# Fitting a nanobody to a STAS domain

An arginine near the end of a helix was the landmark of this site, offering a positive charge, a long hydrocarbon stem and an accessible backbone. It belonged to our target, a STAS domain-containing protein from Planctomycetaceae.

The target sequence: MTDLSKHFHLYKRGKLTLIGFDARHLDDPTIAADCLDRLLELVDSHQCEVLVVDLMDVKVVSSWILGVLAAVKRHGIDVELYHPTAELRDVLATTHLDNLLHIRHDKQTDETS

The starting nanobody: QVQLVESGGGLVQAGGSLRLSCAASGYKFRHADMGWFRQAPGKEREGVAAMRWRGRNALYADSVKGRFTISRDKGKNTVYLQMDSLKPEDTATYYCAALRYKANGGEELHWGQGTQVTVSS

Backbone model:
């Protein structure tokens, strides 16, 4: 039903896959199951081992988005968050989701594909 | 409406072989971890073999290692259990199971109806 490509951008594919979200469209929990299915297809088709989610321009992250990313992790794909806001870091710590969703830091973390 | 359908069970003599199939209908099972469980009369259900939705890693119960092989055809949404060198103690109802993780933190676990395997001595 919903085309997930309208809700996120693919910046890098491969073992390390980098995406961004359009946060304005990701506050609808009714699309969470479809979003998860589309992300699993994305990571499978690109042989992804690590999914990096760029949050540089994201001010607000809904709980259903965090739930989708946690489910991706439970499906065996490492999930890393890049440039989360301080507020989101606090939410991750309070909910204990930082044990599942790791924060990626600015150092030599990119790899040549 | 059942999404998992097992087949291939039956009666076989010790030392024989059977191949179980589980046809998974519906798109959501492409991304499910799949497994086989069995339950003999008067016993608890036990895991037999499992494999992740991607990759080739398989896990087996110690009692079946080297005799049973799980495999998967993603194109047909079908998982198989090849059972060789069967023993009377392998007699049980065999169940296919599919596991997915949901965005709300829960699990989606589906069972097939089961297929009987009887190994005579």

All structures and binding effects here were computed, and only experiments could confirm them. Numbering runs sequentially along each chain, and every swap was in the binder.

Our landmark was target Arg74. From the binder's CDR3 loop, Glu107 formed a salt bridge with it, while Tyr101 lay against it and its neighbor His75. In CDR2, Trp53 covered a patch around target Leu40 and Ile77, and in CDR1, His31 met target Leu40 and Glu41.

## CDR3 and the helical face

We began with Arg52 to Leu, Arg100 to Asn and Gly105 to Gln, and this mutant ranked far lower than the start. The original residues had made polar contacts with target His75, Asp37 and Arg74, respectively. No reliable pose emerged to show which loss mattered, and the start remained our working design.

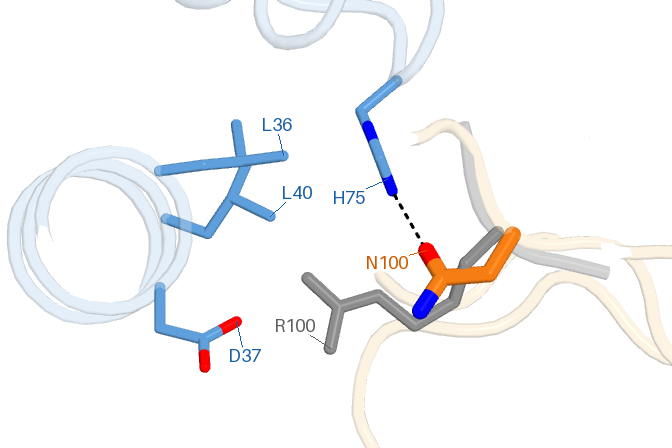
Arg100 to Asn near target Asp37 and Leu40, with the old side chain gray, the new one orange and target residues blue. The close-ups each come from a single predicted structure, whose polar contacts are dashed; the description keeps to bonds found in a majority of the models.

Ala103 to Thr with Gly105 to Tyr ranked higher and became the working design. Alanine had touched target Val68, and threonine also reached Ala32 and Leu36. Tyrosine kept glycine's backbone hydrogen bond to target Arg74 and laid its ring against Gly67, Ala70 and Leu97. Both swaps plausibly buried more nonpolar surface. Elsewhere, binder His31 and Arg54 gained contacts with target Asp37 and Asp44, respectively.

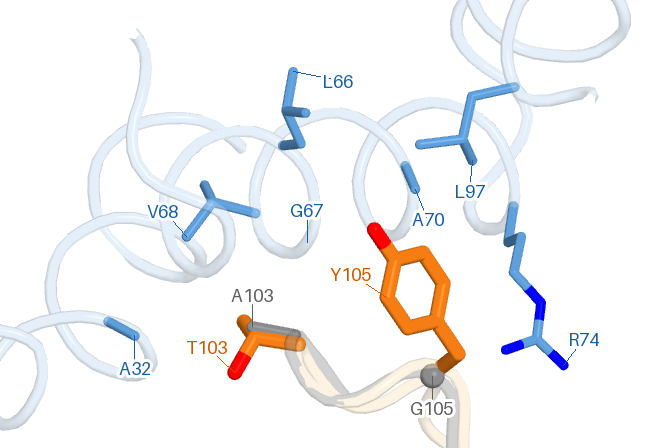
Ala103 to Thr and Gly105 to Tyr among target Ala32, Val68, Ala70 and Leu97.

With Thr103 to Pro and Tyr105 to Gly, predicted affinity was lower. Proline touched the same residues as threonine, but glycine gave up the ring's packing, the likelier cost. Binder Arg54 also lost its salt bridge to target Asp44.

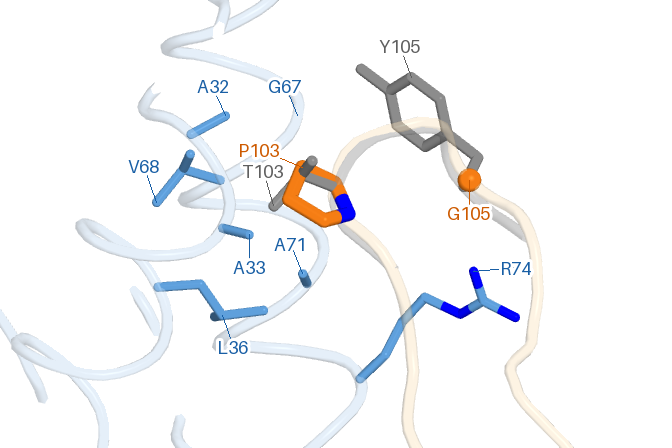
Thr103 to Pro and Tyr105 to Gly beside target Leu36, Gly67 and Val68.

Combining Arg52 to Gly, Trp53 to Ile and Tyr101 to Glu was computed to be highly unfavorable. The old residues had converged on target His75. Removing both aromatic rings may have stripped away that packing, though the new pose was uncertain.

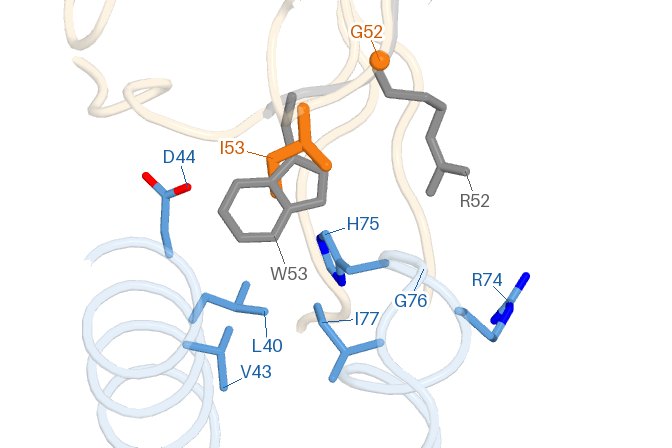
Trp53 to Ile and Arg52 to Gly, laid onto the earlier pose near target Leu40 and His75.

Tyr27 to His with Tyr105 to Val ranked far lower, without a dependable pose. Binder Tyr27 had only grazed target Asp37, so suspicion fell on valine, probably too short to replace the ring against target Leu97.

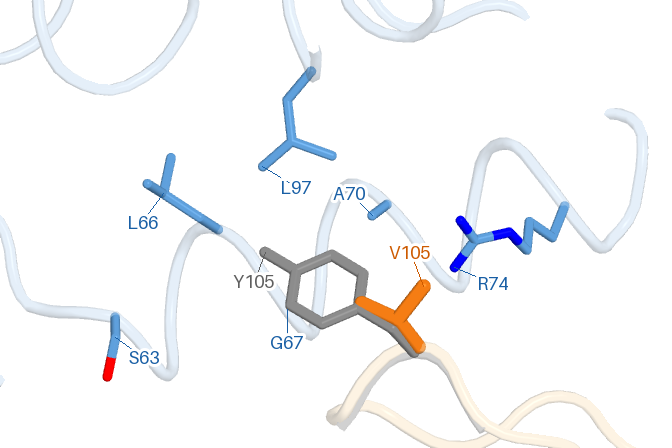
Tyr105 to Val beside target Gly67, Ala70 and Leu97.

## The acidic edge

Next came Arg54 to Asn, Arg100 to Ile and Gly106 to Ser, and predicted affinity was higher. All three entered the working design. The arginines' salt bridges to target Asp44 and Asp37 disappeared: Asn54 merely brushed Asp44, and Ile100 made no lasting contact. Ser106 kept a backbone hydrogen bond to target Arg74.

What made up the difference? Binder Arg30, in CDR1, now paired with target Asp37. It may have been a better-placed partner, although no single swap could take the credit.

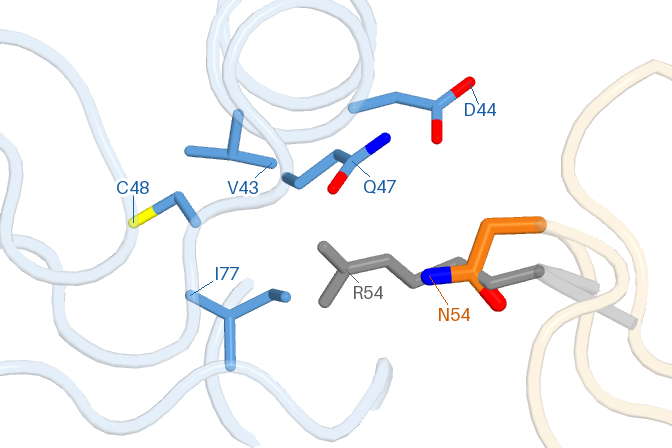
Arg54 to Asn near target Asp44, Gln47 and Cys48.

## Around target Arg74 and His75

Arg52 to His plus Tyr105 to Arg was expected to give a much weaker binder. Arg52 had hydrogen-bonded to the target backbone at Arg74, and Tyr105 by now did so at Gly67. The mutant could not be placed reliably, but a charge probably suited the ring's nonpolar patch poorly.

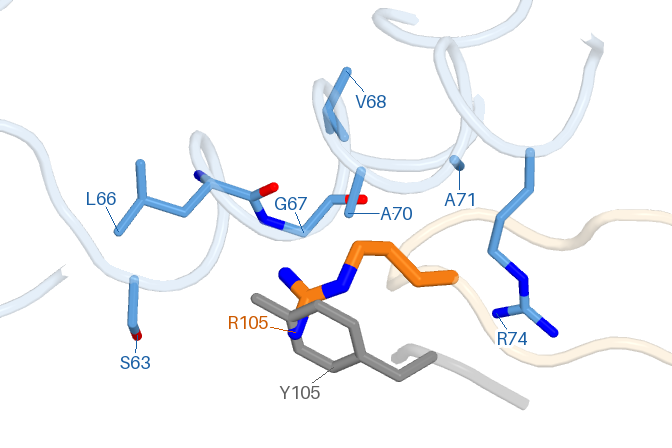
Tyr105 to Arg, overlaid on the earlier pose near target Gly67, Ala70 and Arg74.

The mutant carrying Arg56 to Ile, Tyr101 to Gln and Thr103 to Leu ranked far lower. These positions had rested against target Gln47, the Arg74 and His75 pair, and the Val68 patch, respectively. Lost ring packing or crowding by leucine were possibilities, with no trustworthy pose to decide.

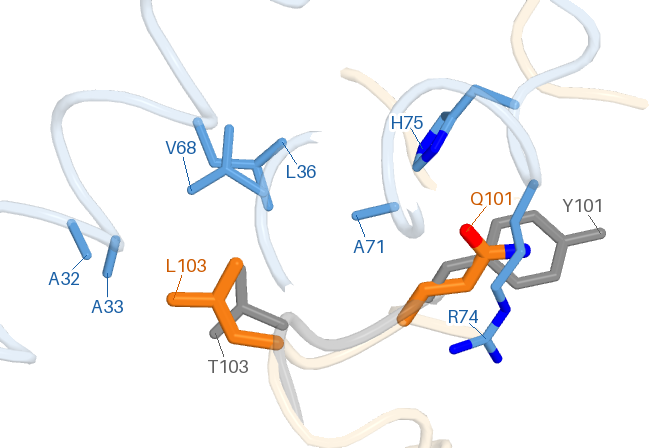
Thr103 to Leu and Tyr101 to Gln near target Val68, Arg74 and His75.

For Tyr101 to Ser with Tyr105 to Ser, predicted affinity was much lower and the pose unresolved. Serine kept a hydroxyl but presumably could not cover the surfaces the rings had occupied around target Arg74.

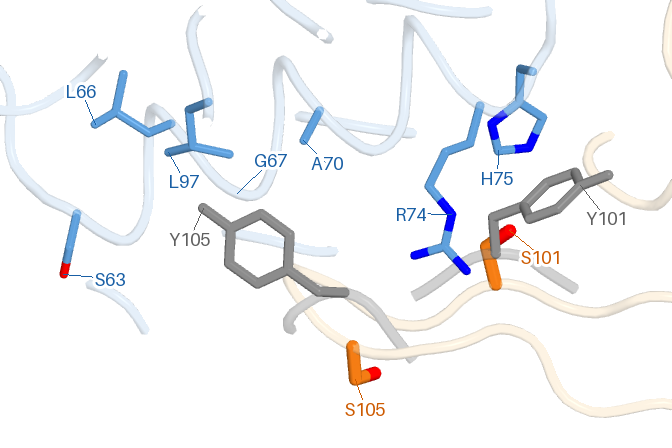
Tyr105 to Ser and Tyr101 to Ser, set onto the earlier pose by target Ala70, Arg74 and His75.

Leu99 to Lys with Tyr101 to Trp was computed to be favorable, and both joined the working design. Position 99 had no stable target contact before or after. Tryptophan preserved the packing against target Arg74 and His75 and added a hydrogen bond to the Arg74 backbone. Its indole, a broad ring with a donor, offered a plausible explanation, though lysine could have helped indirectly.

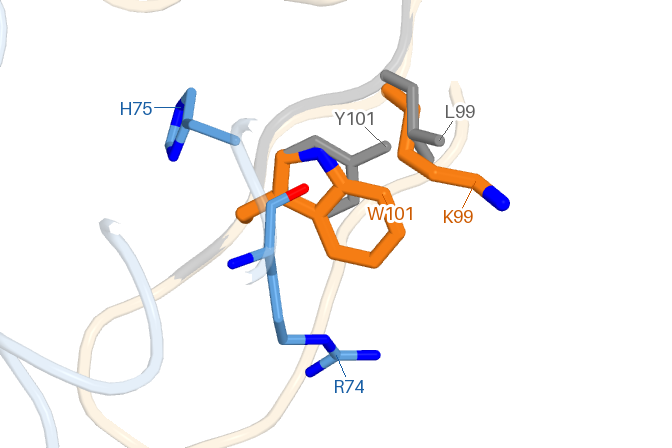
Tyr101 to Trp and Leu99 to Lys, with target Arg74 and His75.

Together, Tyr27 to Phe, Arg52 to Val and Tyr105 to Phe ranked far lower. Phe105 still covered the nonpolar patch but lacked tyrosine's hydrogen bonds, while Phe27 and Val52 made no steady contact. Target Arg74 also lost its hydrogen bond from binder Trp101 and its salt bridge with Glu107. Packing, even with new CDR1 contacts, apparently could not replace that polar network.

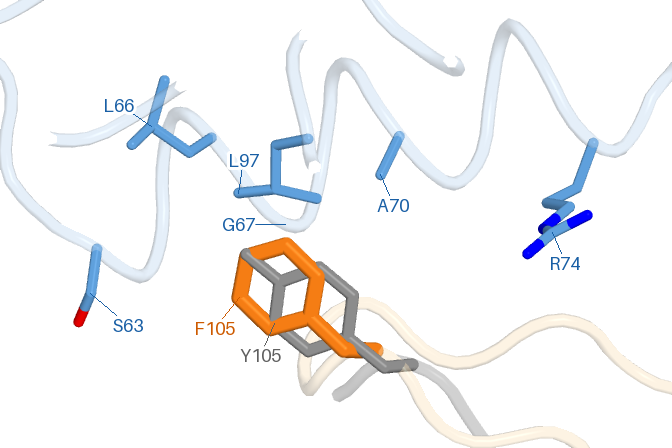
Tyr105 to Phe among target Leu66, Gly67, Ala70 and Leu97.

## CDR1 and its neighboring loops

Arg30 to Asn with Trp101 to Gln was computed to be strongly unfavorable, leaving no convincing pose. Neutral asparagine could not form the salt bridge to target Asp37, and glutamine had no ring to lay against target His75. Either might have mattered.

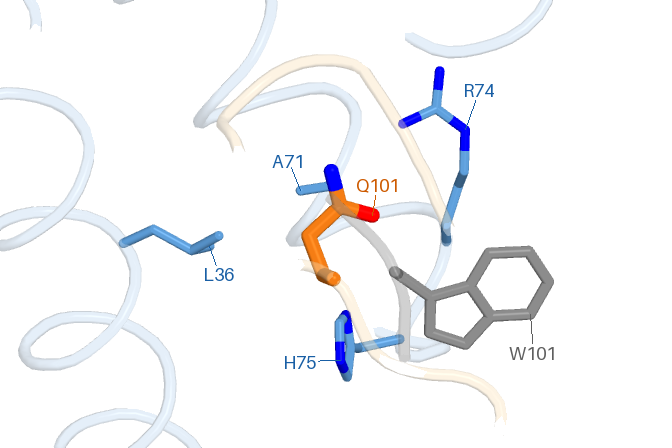
Trp101 to Gln beside target Arg74 and His75.

After His31 to Leu and Thr103 to Leu, predicted affinity was far lower and the placement uncertain. Binder His31 had hydrogen-bonded to target Asp37, which leucine's side chain could not do. Leucine at 103 again accompanied a loss, perhaps through bulk, but was never tried alone.

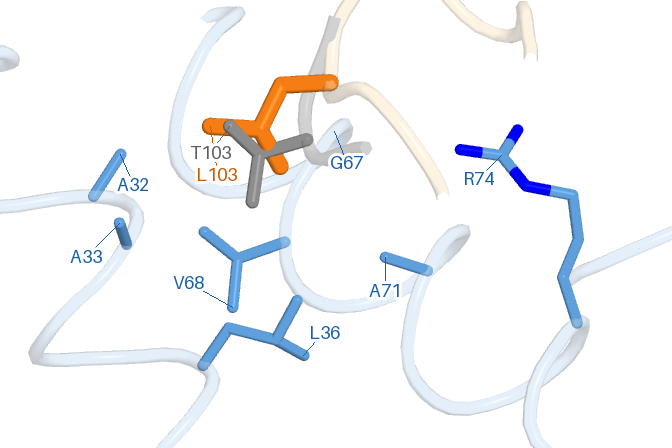
Thr103 to Leu near target Ala32, Leu36 and Val68.

Arg30 to Ala, His31 to Ser and Trp101 to Ser made a mutant expected to be a far weaker binder. No firm pose was found, but these short side chains probably surrendered contacts at both target Asp37 and Arg74.

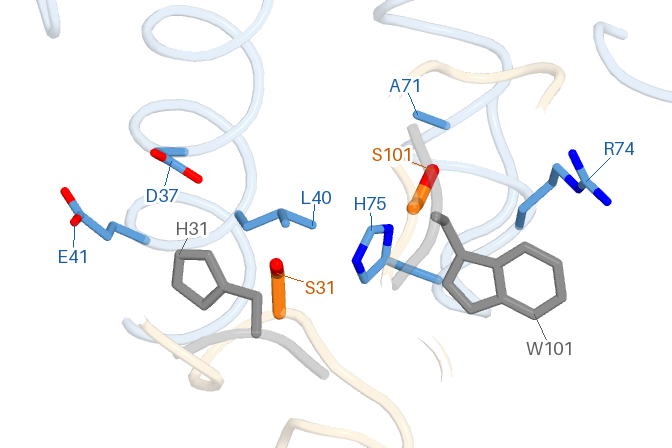
His31 to Ser and Trp101 to Ser, superimposed on the earlier pose near target Asp37, Arg74 and His75.

## The CDR2 patch and the interface rim

Trp53 to Leu with Ser106 to Pro ranked much lower, with no credible pose. Tryptophan had spanned target Leu40, Val43, Asp44, His75 and Ile77 and hydrogen-bonded to the His75 backbone. Leucine offered less surface and no side-chain donor. Binder Ser106 by then only skimmed target Arg74, but proline might have distorted the loop.

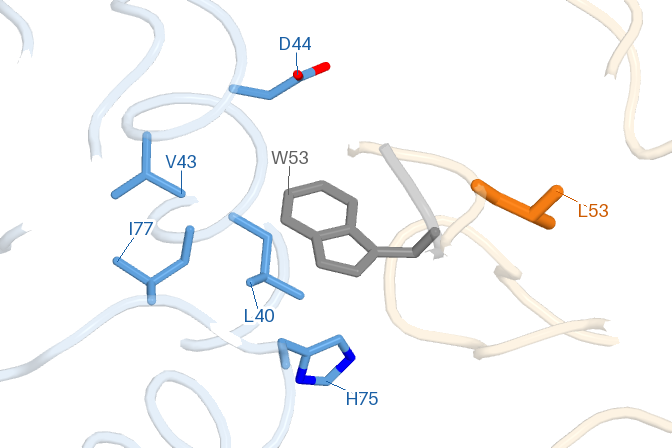
Trp53 to Leu, laid onto the earlier pose among target Leu40, Val43, His75 and Ile77.

Predicted affinity was much lower for Tyr27 to Thr, Arg30 to Val and Glu107 to Lys. The swaps removed the partners of target Asp37 and Arg74 in their salt bridges, and lysine may have repelled Arg74, although the geometry was unresolved.

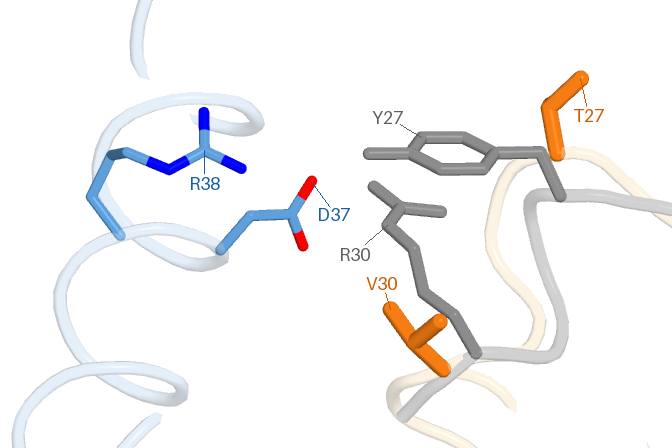
Arg30 to Val and Tyr27 to Thr, overlaid on the earlier pose beside target Asp37 and Arg38.

Asn54 to Ser with Trp101 to Tyr ranked far lower. Position 54 still just brushed target Asp44, while tyrosine kept the ring packing but lost the hydrogen bond to target Arg74. Since binder Lys99 remained, this supported a role for tryptophan. Packing also shifted elsewhere, however, and the contacts did not fully explain so large a drop.

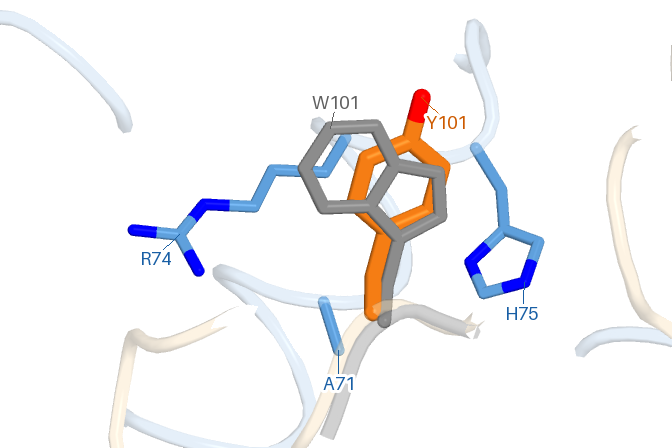
Trp101 to Tyr near target Ala71, Arg74 and His75.

Pairing Asn54 to Asp with Tyr105 to Leu was computed to be very unfavorable. Aspartate may have been repelled by target Asp44, and leucine lacked the ring and hydroxyl that had met target Gly67. Without a reliable pose, both remained conjectures.

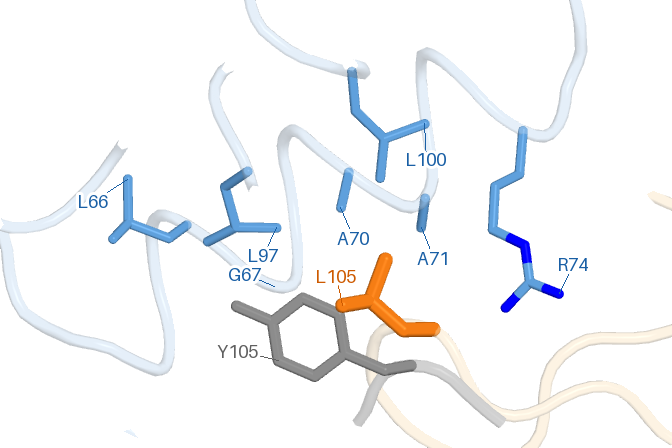
Tyr105 to Leu, set onto the earlier pose near target Gly67, Ala70 and Leu97.

With Tyr27 to Asn, Arg30 to Gly and Ser106 to Thr, the mutant was expected to be a weaker binder. Positions 27 and 106 had made only marginal contact. The likelier costs were the lost salt bridges, from binder Arg30 to target Asp37 and from binder Glu107 to target Arg74.

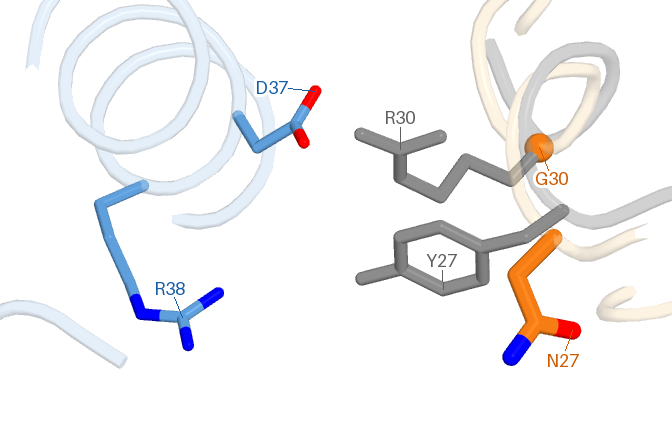
Arg30 to Gly and Tyr27 to Asn beside target Asp37 and Arg38.

## The whole interface

The best design ranked far higher than the start and had a confidently predicted interface. It carried Arg54 to Asn, Leu99 to Lys, Arg100 to Ile, Tyr101 to Trp, Ala103 to Thr, Gly105 to Tyr and Gly106 to Ser.

Its sequence: QVQLVESGGGLVQAGGSLRLSCAASGYKFRHADMGWFRQAPGKEREGVAAMRWNGRNALYADSVKGRFTISRDKGKNTVYLQMDSLKPEDTATYYCAAKIWKTNYSEELHWGQGTQVTVSS

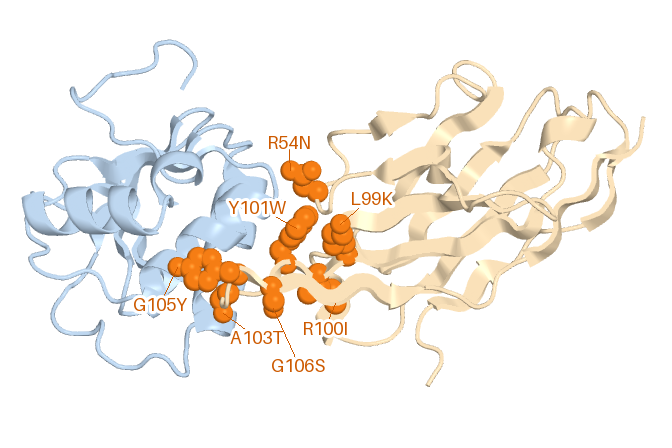
The final complex, with the target pale blue, the binder pale orange and side chains that differ from the start as orange spheres.

So what did this target want? The predictions favored aromatic side chains that could also hydrogen-bond to its backbone: binder Trp53 at target His75, Trp101 at target Arg74, and Tyr105 at target Gly67. They favored a compact residue at binder position 103, such as threonine, against target Ala32, Leu36 and Val68. Around this core, binder Arg30 and His31 engaged target Asp37, binder Arg52 and Glu107 held target Arg74, and the binder's framework Lys74 paired with target Asp44.

The predictions disfavored mutants that shrank those rings, removed their donors, put leucine at 103, replaced Arg52 or broke the charge pairs at 30 and 107. Yet not every salt bridge was needed, since those at binder positions 54 and 100 vanished in a mutant that ranked higher. Because swaps always came in groups, each of these preferences remained an inference.